The target is a carboxymuconolactone decarboxylase-like domain-containing protein.

Target sequence: MPGQAAVSTAAGQKTVKRKVNSLGYPLLMPTTQPRLSFLAVPTEDNAHEGVKKLWSKAEANMGFVPNVFRAQALNGEQFLAWWNYFNLLVNKEGGLSNAERELLAVVVSGLNRCVYCAVSHGAALREFSGDAVKADAVAVNWRQAELSEREQAMCAYAEKLTLRPAEMTEADLAPLRAAGLSDEAILEAVQVIAMFNMTNRVSSALGFVPNPEYHIQSR

Starting binder sequence: GDLNFPQRQRVVQLIQDLVRAAAAGDTEAIQRLLGQLREALKPASPEQLDGFENRFKRRAGSEPEADQPRIREAGKEFLKVLEEAQ

Structure prediction before any mutation:
Amino acid sequence: MPGQAAVSTAAGQKTVKRKVNSLGYPLLMPTTQPRLSFLAVPTEDNAHEGVKKLWSKAEANMGFVPNVFRAQALNGEQFLAWWNYFNLLVNKEGGLSNAERELLAVVVSGLNRCVYCAVSHGAALREFSGDAVKADAVAVNWRQAELSEREQAMCAYAEKLTLRPAEMTEADLAPLRAAGLSDEAILEAVQVIAMFNMTNRVSSALGFVPNPEYHIQSR
Amino acid sequence: GDLNFPQRQRVVQLIQDLVRAAAAGDTEAIQRLLGQLREALKPASPEQLDGFENRFKRRAGSEPEADQPRIREAGKEFLKVLEEAQ
């Protein structure tokens, strides 16, 4: 049922007596707040002030606070330094379009099977490409998505760099140059691919849970 | 006055539709969509209105260069709608 708020306290849980259903399992259990990380997550009362400002901006611009903005906030200064770089790399104007940067994010996240990043950046790819069918296909298997030659070259490069970084050579740049990427755009692509390899690992290692809103955005 | 999440979703969808209509040169669709945006934006706060301008620009960036003059013209009309909503 939509619209229910879950509230729990340690004292309330200790006093609950439980019955079992017809299969012998407990019938009523106190609900717990969904965990968004395997680690402790700062509250409004103890989070870094700069992080709380980011939460407020996200609420205004997105209608919710991305769970990663909370889950990575144990060291607020470190998180804000990372966010500043991530934001410049992924969201600001550059040699690649926003849709192209999100394409790389989704390909890498699908290859690494990162739930959080594939879900959250799948939403961004749907929004900035305007193509939910393509975005869904890319998240599972980019070879089955209807992609331009340029997009295919970018996905193939992202795949090799993600799965076989030790095998990269200068020759791997040729298809990107043939597809019209400038040196600036190539540097952006490489850095986006590397960034999502980092964030995929962080998110998977620490059990980050994507916000429910991402699943329905731009469909 | 703030838009809730479903209302924001509708505005974002209308922005995507506006970019597509502009790229296609579909003047009737552009005017219809601008009208729908005027109504959908009435409860929006100034911070939300700034965010929608940015979303238009980011979505527009994925369209071919050949279509950008038409998209820029539609963008000027969208800016007027945002200004009226303030």

All structures and effects on binding described here come from a prediction model, not from laboratory measurements.

## Arginine 55 to isoleucine

Swapping arginine 55 to isoleucine in helix 3 of the starting binder, our initial template, is predicted to be deleterious. Arg55 forms a salt bridge with the target's Glu127 and a hydrogen bond to its Asn61 backbone. Isoleucine rests against Glu127 but can make neither polar interaction, which probably explains the loss.

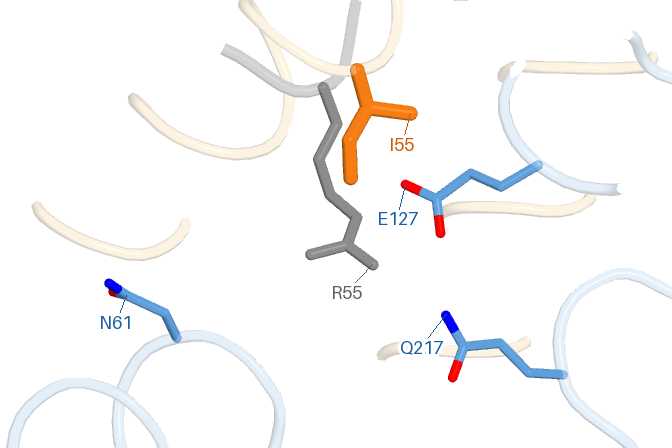
Arginine 55 to isoleucine, with the old side chain in gray, the new one in orange and target residues Asn61, Glu127 and Gln217 in blue. These views use one predicted model apiece and draw its polar contacts as dashes; a bond that most other predictions lack is treated as absent in the text.

## Arginine 59 to methionine

One helical turn along, changing arginine 59 to methionine sends computed binding sharply down. Arg59 lies against the target's Phe128 and Gly130, and the mutant cannot be placed reliably on the target. A long, flexible side chain without the charged tip is apparently not enough.

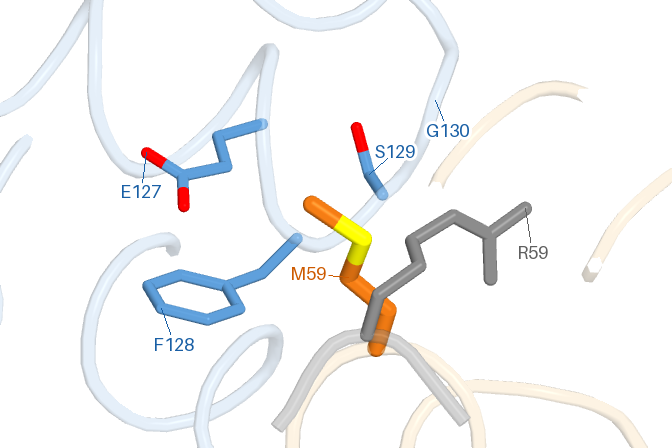
Arginine 59 to methionine, beside target residues Glu127 to Gly130.

## Glycine 51 to isoleucine

The glycine 51 to isoleucine mutant is a much poorer predicted binder. Gly51, in helix 3, only grazes the target's Asn61, and with isoleucine the model finds no convincing bound arrangement. There may be no room for a branched side chain where the helix passes the target.

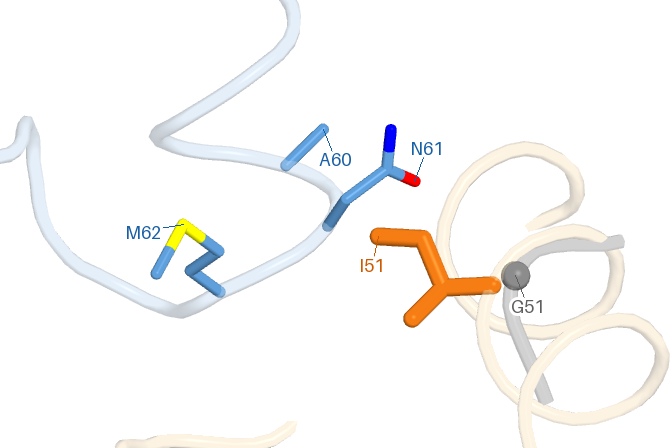
Glycine 51 to isoleucine, overlaid on the template's pose near target Ala60, Asn61 and Met62.

## Arginine 58 to tryptophan

Predicted affinity falls when helix 3 takes the swap of arginine 58 to tryptophan. Arg58 hydrogen-bonds to the target's Asn91 and Asn98 and leans on its Phe128. Tryptophan still meets Asn98 and Phe128 but drops those bonds, suggesting that a large ring suits this partly polar patch less well.

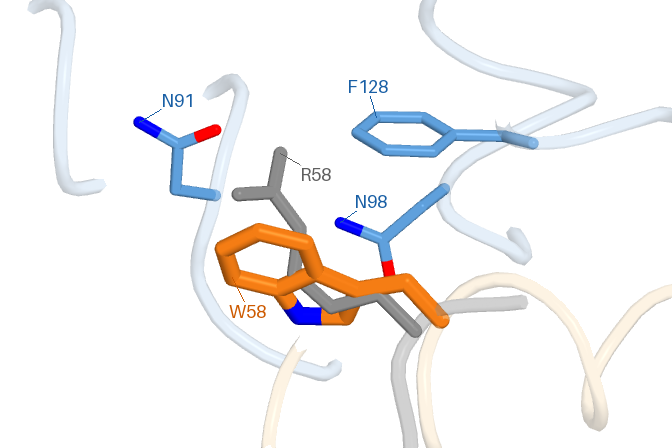
Arginine 58 to tryptophan, with target Asn91, Asn98 and Phe128.

## Aspartate 2 to arginine

Changing aspartate 2 to arginine, in the binder's N-terminal loop, is predicted to be beneficial. Asp2 has no stable partner, whereas arginine brushes the target's Glu59 and Ala60. Binder Gln48 also settles against Ala60, while binder Arg8 loses its hydrogen bond there. A positive charge plausibly suits the acidic Glu59 better than a negative one. This mutant becomes the template.

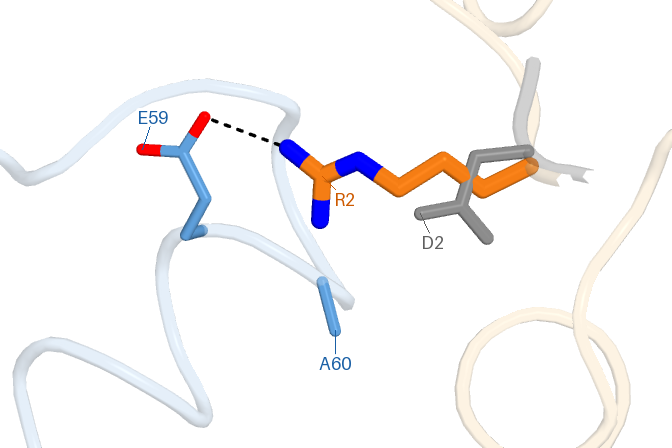
Aspartate 2 to arginine, near target Glu59 and Ala60.

## Glutamine 48 to alanine

Trimming glutamine 48 to alanine in helix 3 is predicted to be neutral. The contact with target Ala60 disappears, but binder Arg8 regains its hydrogen bond to that residue's backbone. Either Gln48 contributes little or such adjustments cover for it. The template keeps glutamine.

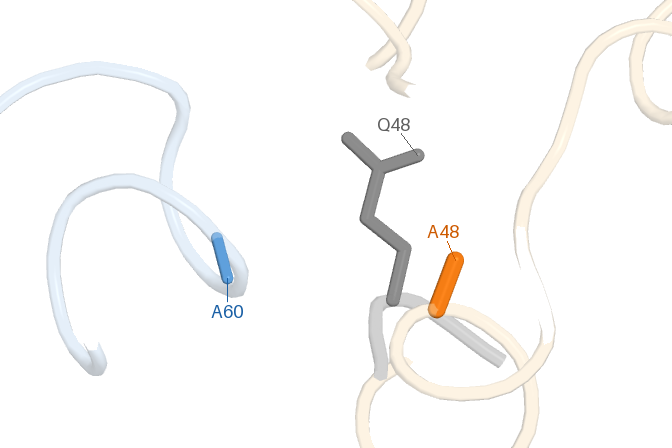
Glutamine 48 to alanine, next to target Ala60.

## Valine 12 to lysine

In helix 1, swapping valine 12 to lysine gives a poorer predicted binder. Lysine preserves valine's packing against target Glu127 and even adds a salt bridge to it. However, binder Gln9 and Gln16 lose their hydrogen bonds to the target's Ile216 and Ser218, so the new charge pair may not repay the disturbance around it.

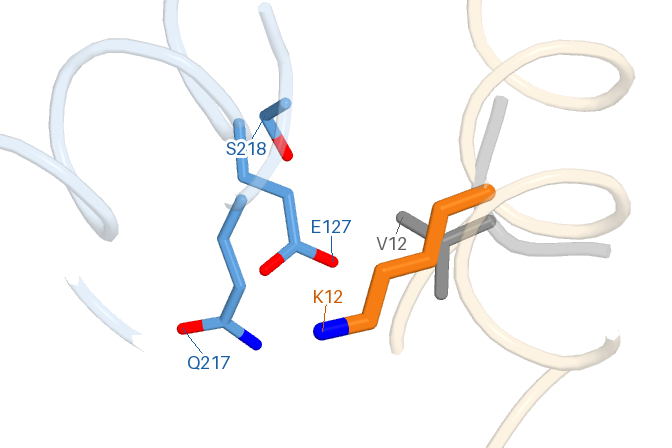
Valine 12 to lysine, with target Glu127, Gln217 and Ser218.

## Phenylalanine 5 to threonine

Predicted affinity falls steeply on changing phenylalanine 5 to threonine. From helix 1, the ring nestles among the target's Phe64, Glu213, Ile216 and Gln217, while threonine merely skims Gly63 and Glu213. Phe5 looks like a hydrophobic anchor that a small polar residue cannot replace.

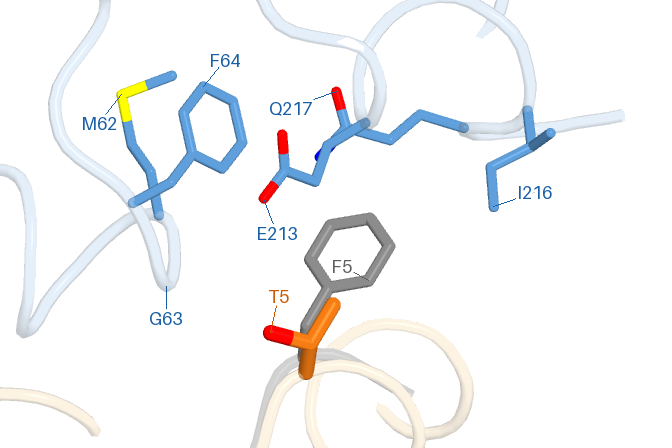
Phenylalanine 5 to threonine, among target residues including Gly63, Phe64, Glu213, Ile216 and Gln217.

## Arginine 58 to lysine

With the swap of arginine 58 to lysine, computed binding goes up. Lysine stays against target Asn98 and Phe128 without arginine's hydrogen bonds, and binder Arg59 gains contact with target Gly130. The contacts do not clearly explain the gain, though a slimmer positive side chain may fit more easily. Lys58 joins Arg2 in the template.

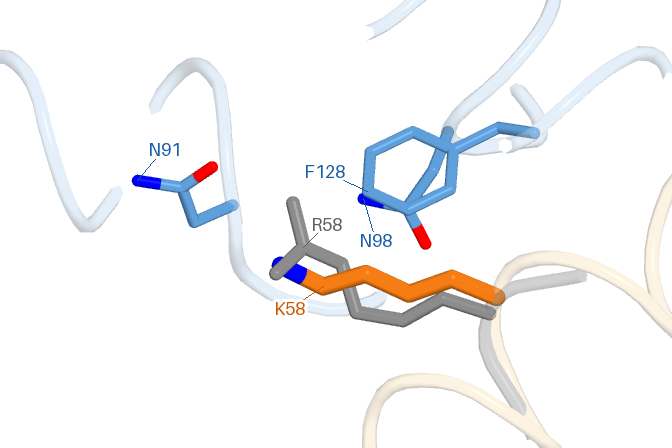
Arginine 58 to lysine, facing target Asn91, Asn98 and Phe128.

## Arginine 59 to aspartate

Switching arginine 59 to aspartate is predicted to be strongly deleterious. Arg59 runs along the target's Phe128, Ser129 and Gly130, and the mutant yields no trustworthy complex. A target helix ends here, and such C-terminal ends generally favor positive charge, which could explain why both methionine and aspartate fare badly.

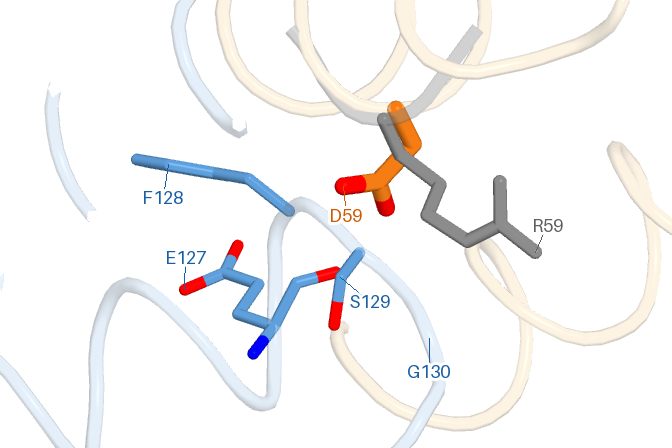
Arginine 59 to aspartate, overlaid on the template's pose beside target residues Glu127 to Gly130.

## Arginine 2 to valine

Computed binding goes down after swapping arginine 2 to valine. The light touch on target Glu59 and Ala60 vanishes, as does binder Gln48's contact with Ala60. Removing the original aspartate's charge therefore seems insufficient: a polar side chain that reaches toward Glu59 probably helps in its own right.

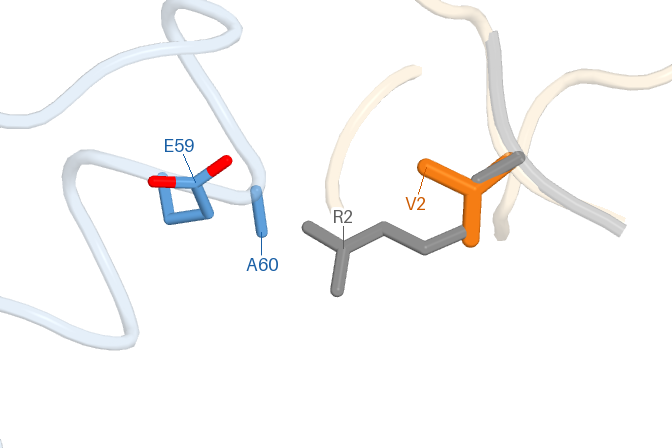
Arginine 2 to valine, near target Glu59 and Ala60.

## Lysine 58 to phenylalanine

The lysine 58 to phenylalanine mutant is a far poorer predicted binder. Both side chains contact target Asn98 and Phe128, but binder Arg59 now loses its hold on Phe128, and binder Arg8 its hydrogen bond to target Met62. Together with tryptophan, this suggests that the site prefers a flexible, charged chain to a rigid ring.

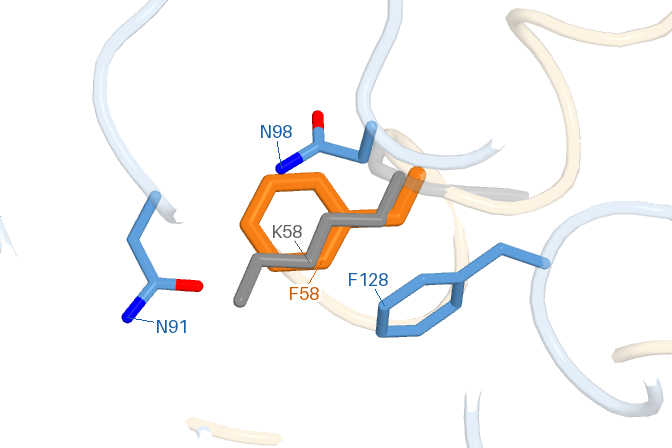
Lysine 58 to phenylalanine, with target Asn91, Asn98 and Phe128.

## Glutamine 9 to serine

Shortening glutamine 9 to serine in helix 1 leaves predicted affinity about the same. Gln9 hydrogen-bonds to the target's Ile216 backbone and touches its Gln217, while serine makes no lasting contact. Those interactions appear dispensable, perhaps because water can stand in for them. The template is unchanged.

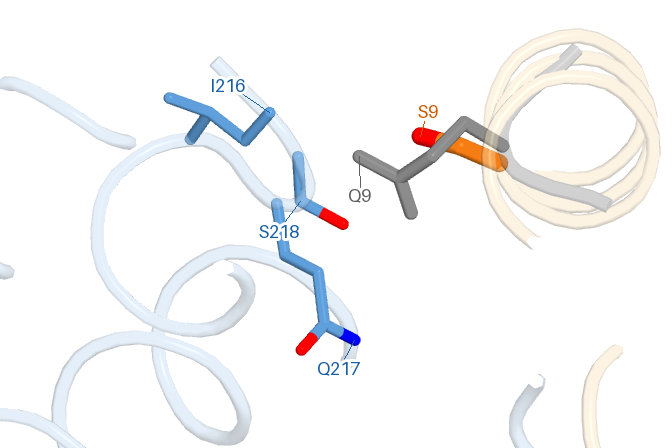
Glutamine 9 to serine, alongside target Ile216, Gln217 and Ser218.

## Arginine 55 to aspartate

Converting arginine 55 to aspartate drives computed binding far down. The template has a salt bridge from here to target Glu127, whereas the mutant cannot be positioned with any certainty. Repulsion is a likely contributor, since the swap would point one acid at another.

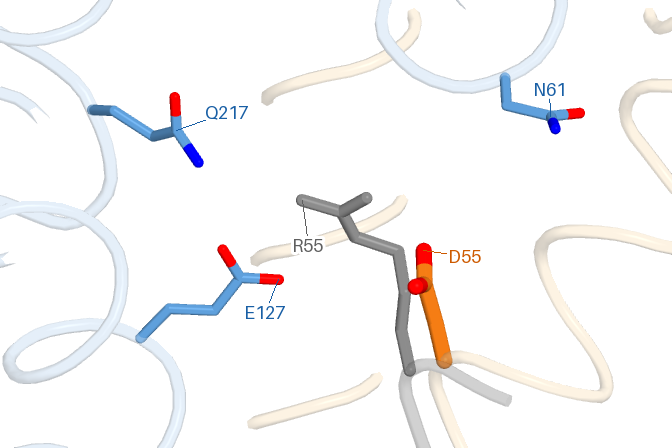
Arginine 55 to aspartate, with target Asn61, Glu127 and Gln217.

## Glutamate 47 to tryptophan

Swapping glutamate 47 to tryptophan in helix 3 is predicted to be highly deleterious. Both residues sit against target Ala60, so the contacts leave the result unexplained. The added bulk or the lost negative charge could be responsible.

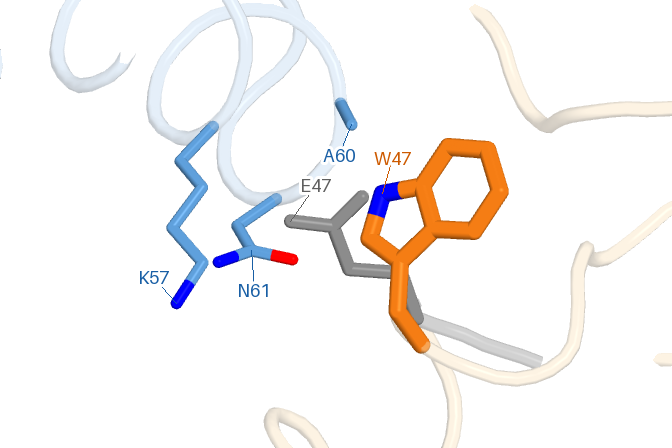
Glutamate 47 to tryptophan, near target Lys57, Ala60 and Asn61.

## Arginine 8 to isoleucine

Changing arginine 8 to isoleucine in helix 1 makes a better predicted binder. Arg8 touches target Asn61 and Met62 and hydrogen-bonds to their backbones, while isoleucine simply rests on Met62. Meanwhile, binder Gln48 and Arg55 gain hydrogen bonds to the backbones of target Ala60 and Asn61, and binder Phe5 reaches target Gly63. A compact hydrophobic residue may suit the methionine while letting its neighbors engage. Ile8 enters the template.

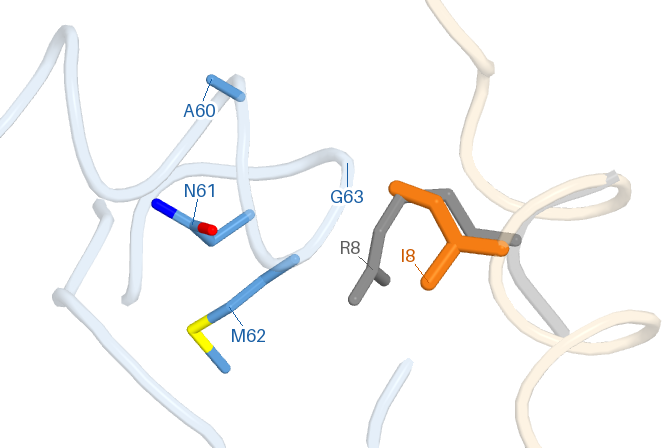
Arginine 8 to isoleucine, beside target residues Ala60 to Gly63.

## Arginine 2 to histidine

The swap of arginine 2 to histidine is predicted to be neutral. In the current template, Arg2 forms a salt bridge with target Glu59, and histidine offers a hydrogen bond instead. Either kind of polar pairing seems adequate, and the template retains arginine.

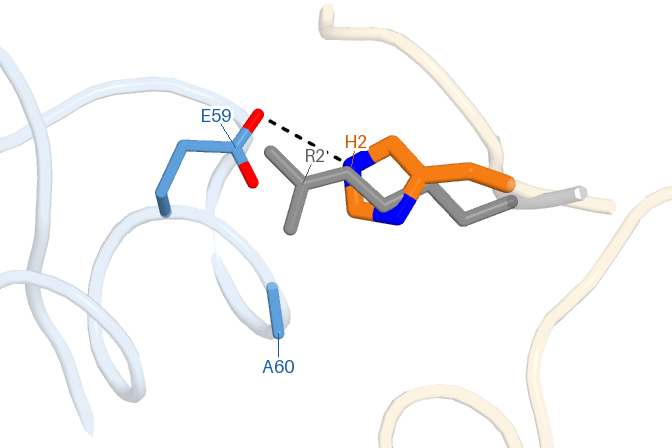
Arginine 2 to histidine, with target Glu59 and Ala60.

## Arginine 55 to asparagine

Predicted affinity falls a long way on swapping arginine 55 to asparagine. A hydrogen bond replaces the salt bridge to target Glu127, and the bond to target Asn61 is lost. Binder Arg2 also loses its salt bridge with target Glu59. As isoleucine and aspartate suggested, this site seems to need arginine's reach and charge.

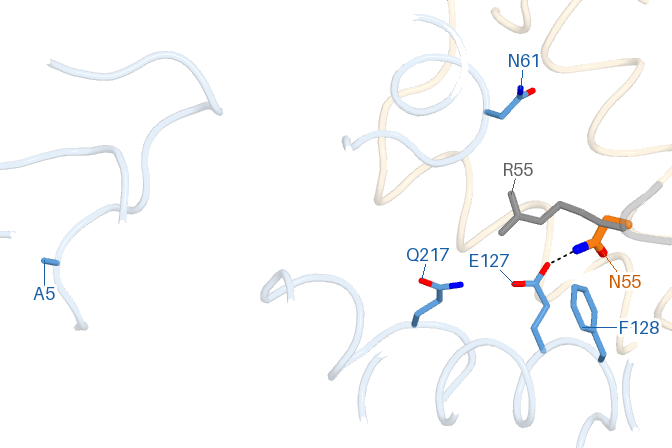
Arginine 55 to asparagine, among target residues including Asn61, Glu127, Phe128 and Gln217.

## What this target wants

The best design combines aspartate 2 to arginine, arginine 58 to lysine and arginine 8 to isoleucine. It is a far better predicted binder than the start, and its interface is modelled with confidence.

Final binder sequence: GRLNFPQIQRVVQLIQDLVRAAAAGDTEAIQRLLGQLREALKPASPEQLDGFENRFKKRAGSEPEADQPRIREAGKEFLKVLEEAQ

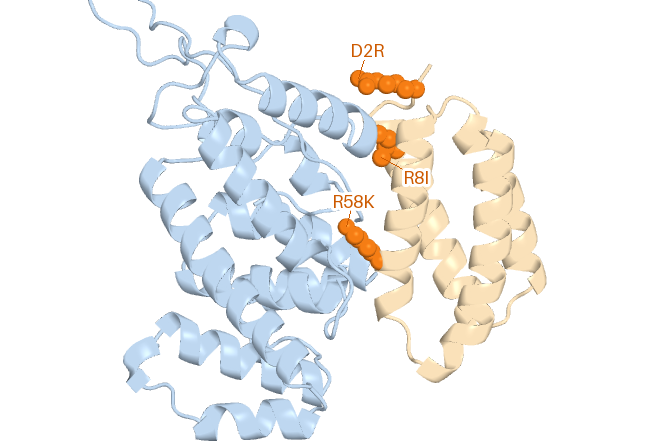
The final complex, with the target in pale blue, the binder in pale orange and the side chains that differ from the start as orange spheres.

On binder helix 1, the predictions favor hydrophobic packing: a large ring at position 5 against the target's Phe64 and Ile216, isoleucine at 8 on its Met62, and valine over lysine at 12. Binder position 2 does best with a polar partner for target Glu59, either arginine or histidine.

On helix 3, they favor long, positive side chains. Binder Arg55 links the target's Glu127 and Asn61, Lys58 lies on its Asn98 and Phe128 and hydrogen-bonds to its Asn91 in the final model, and Arg59 covers the target stretch from Phe128 to Gly130.

Binder positions 9 and 48 each tolerate a smaller residue. The predictions argue against a small polar residue at 5, aromatic rings at 58, tryptophan at 47, branched bulk at 51, and neutral or acidic replacements at 55 and 59.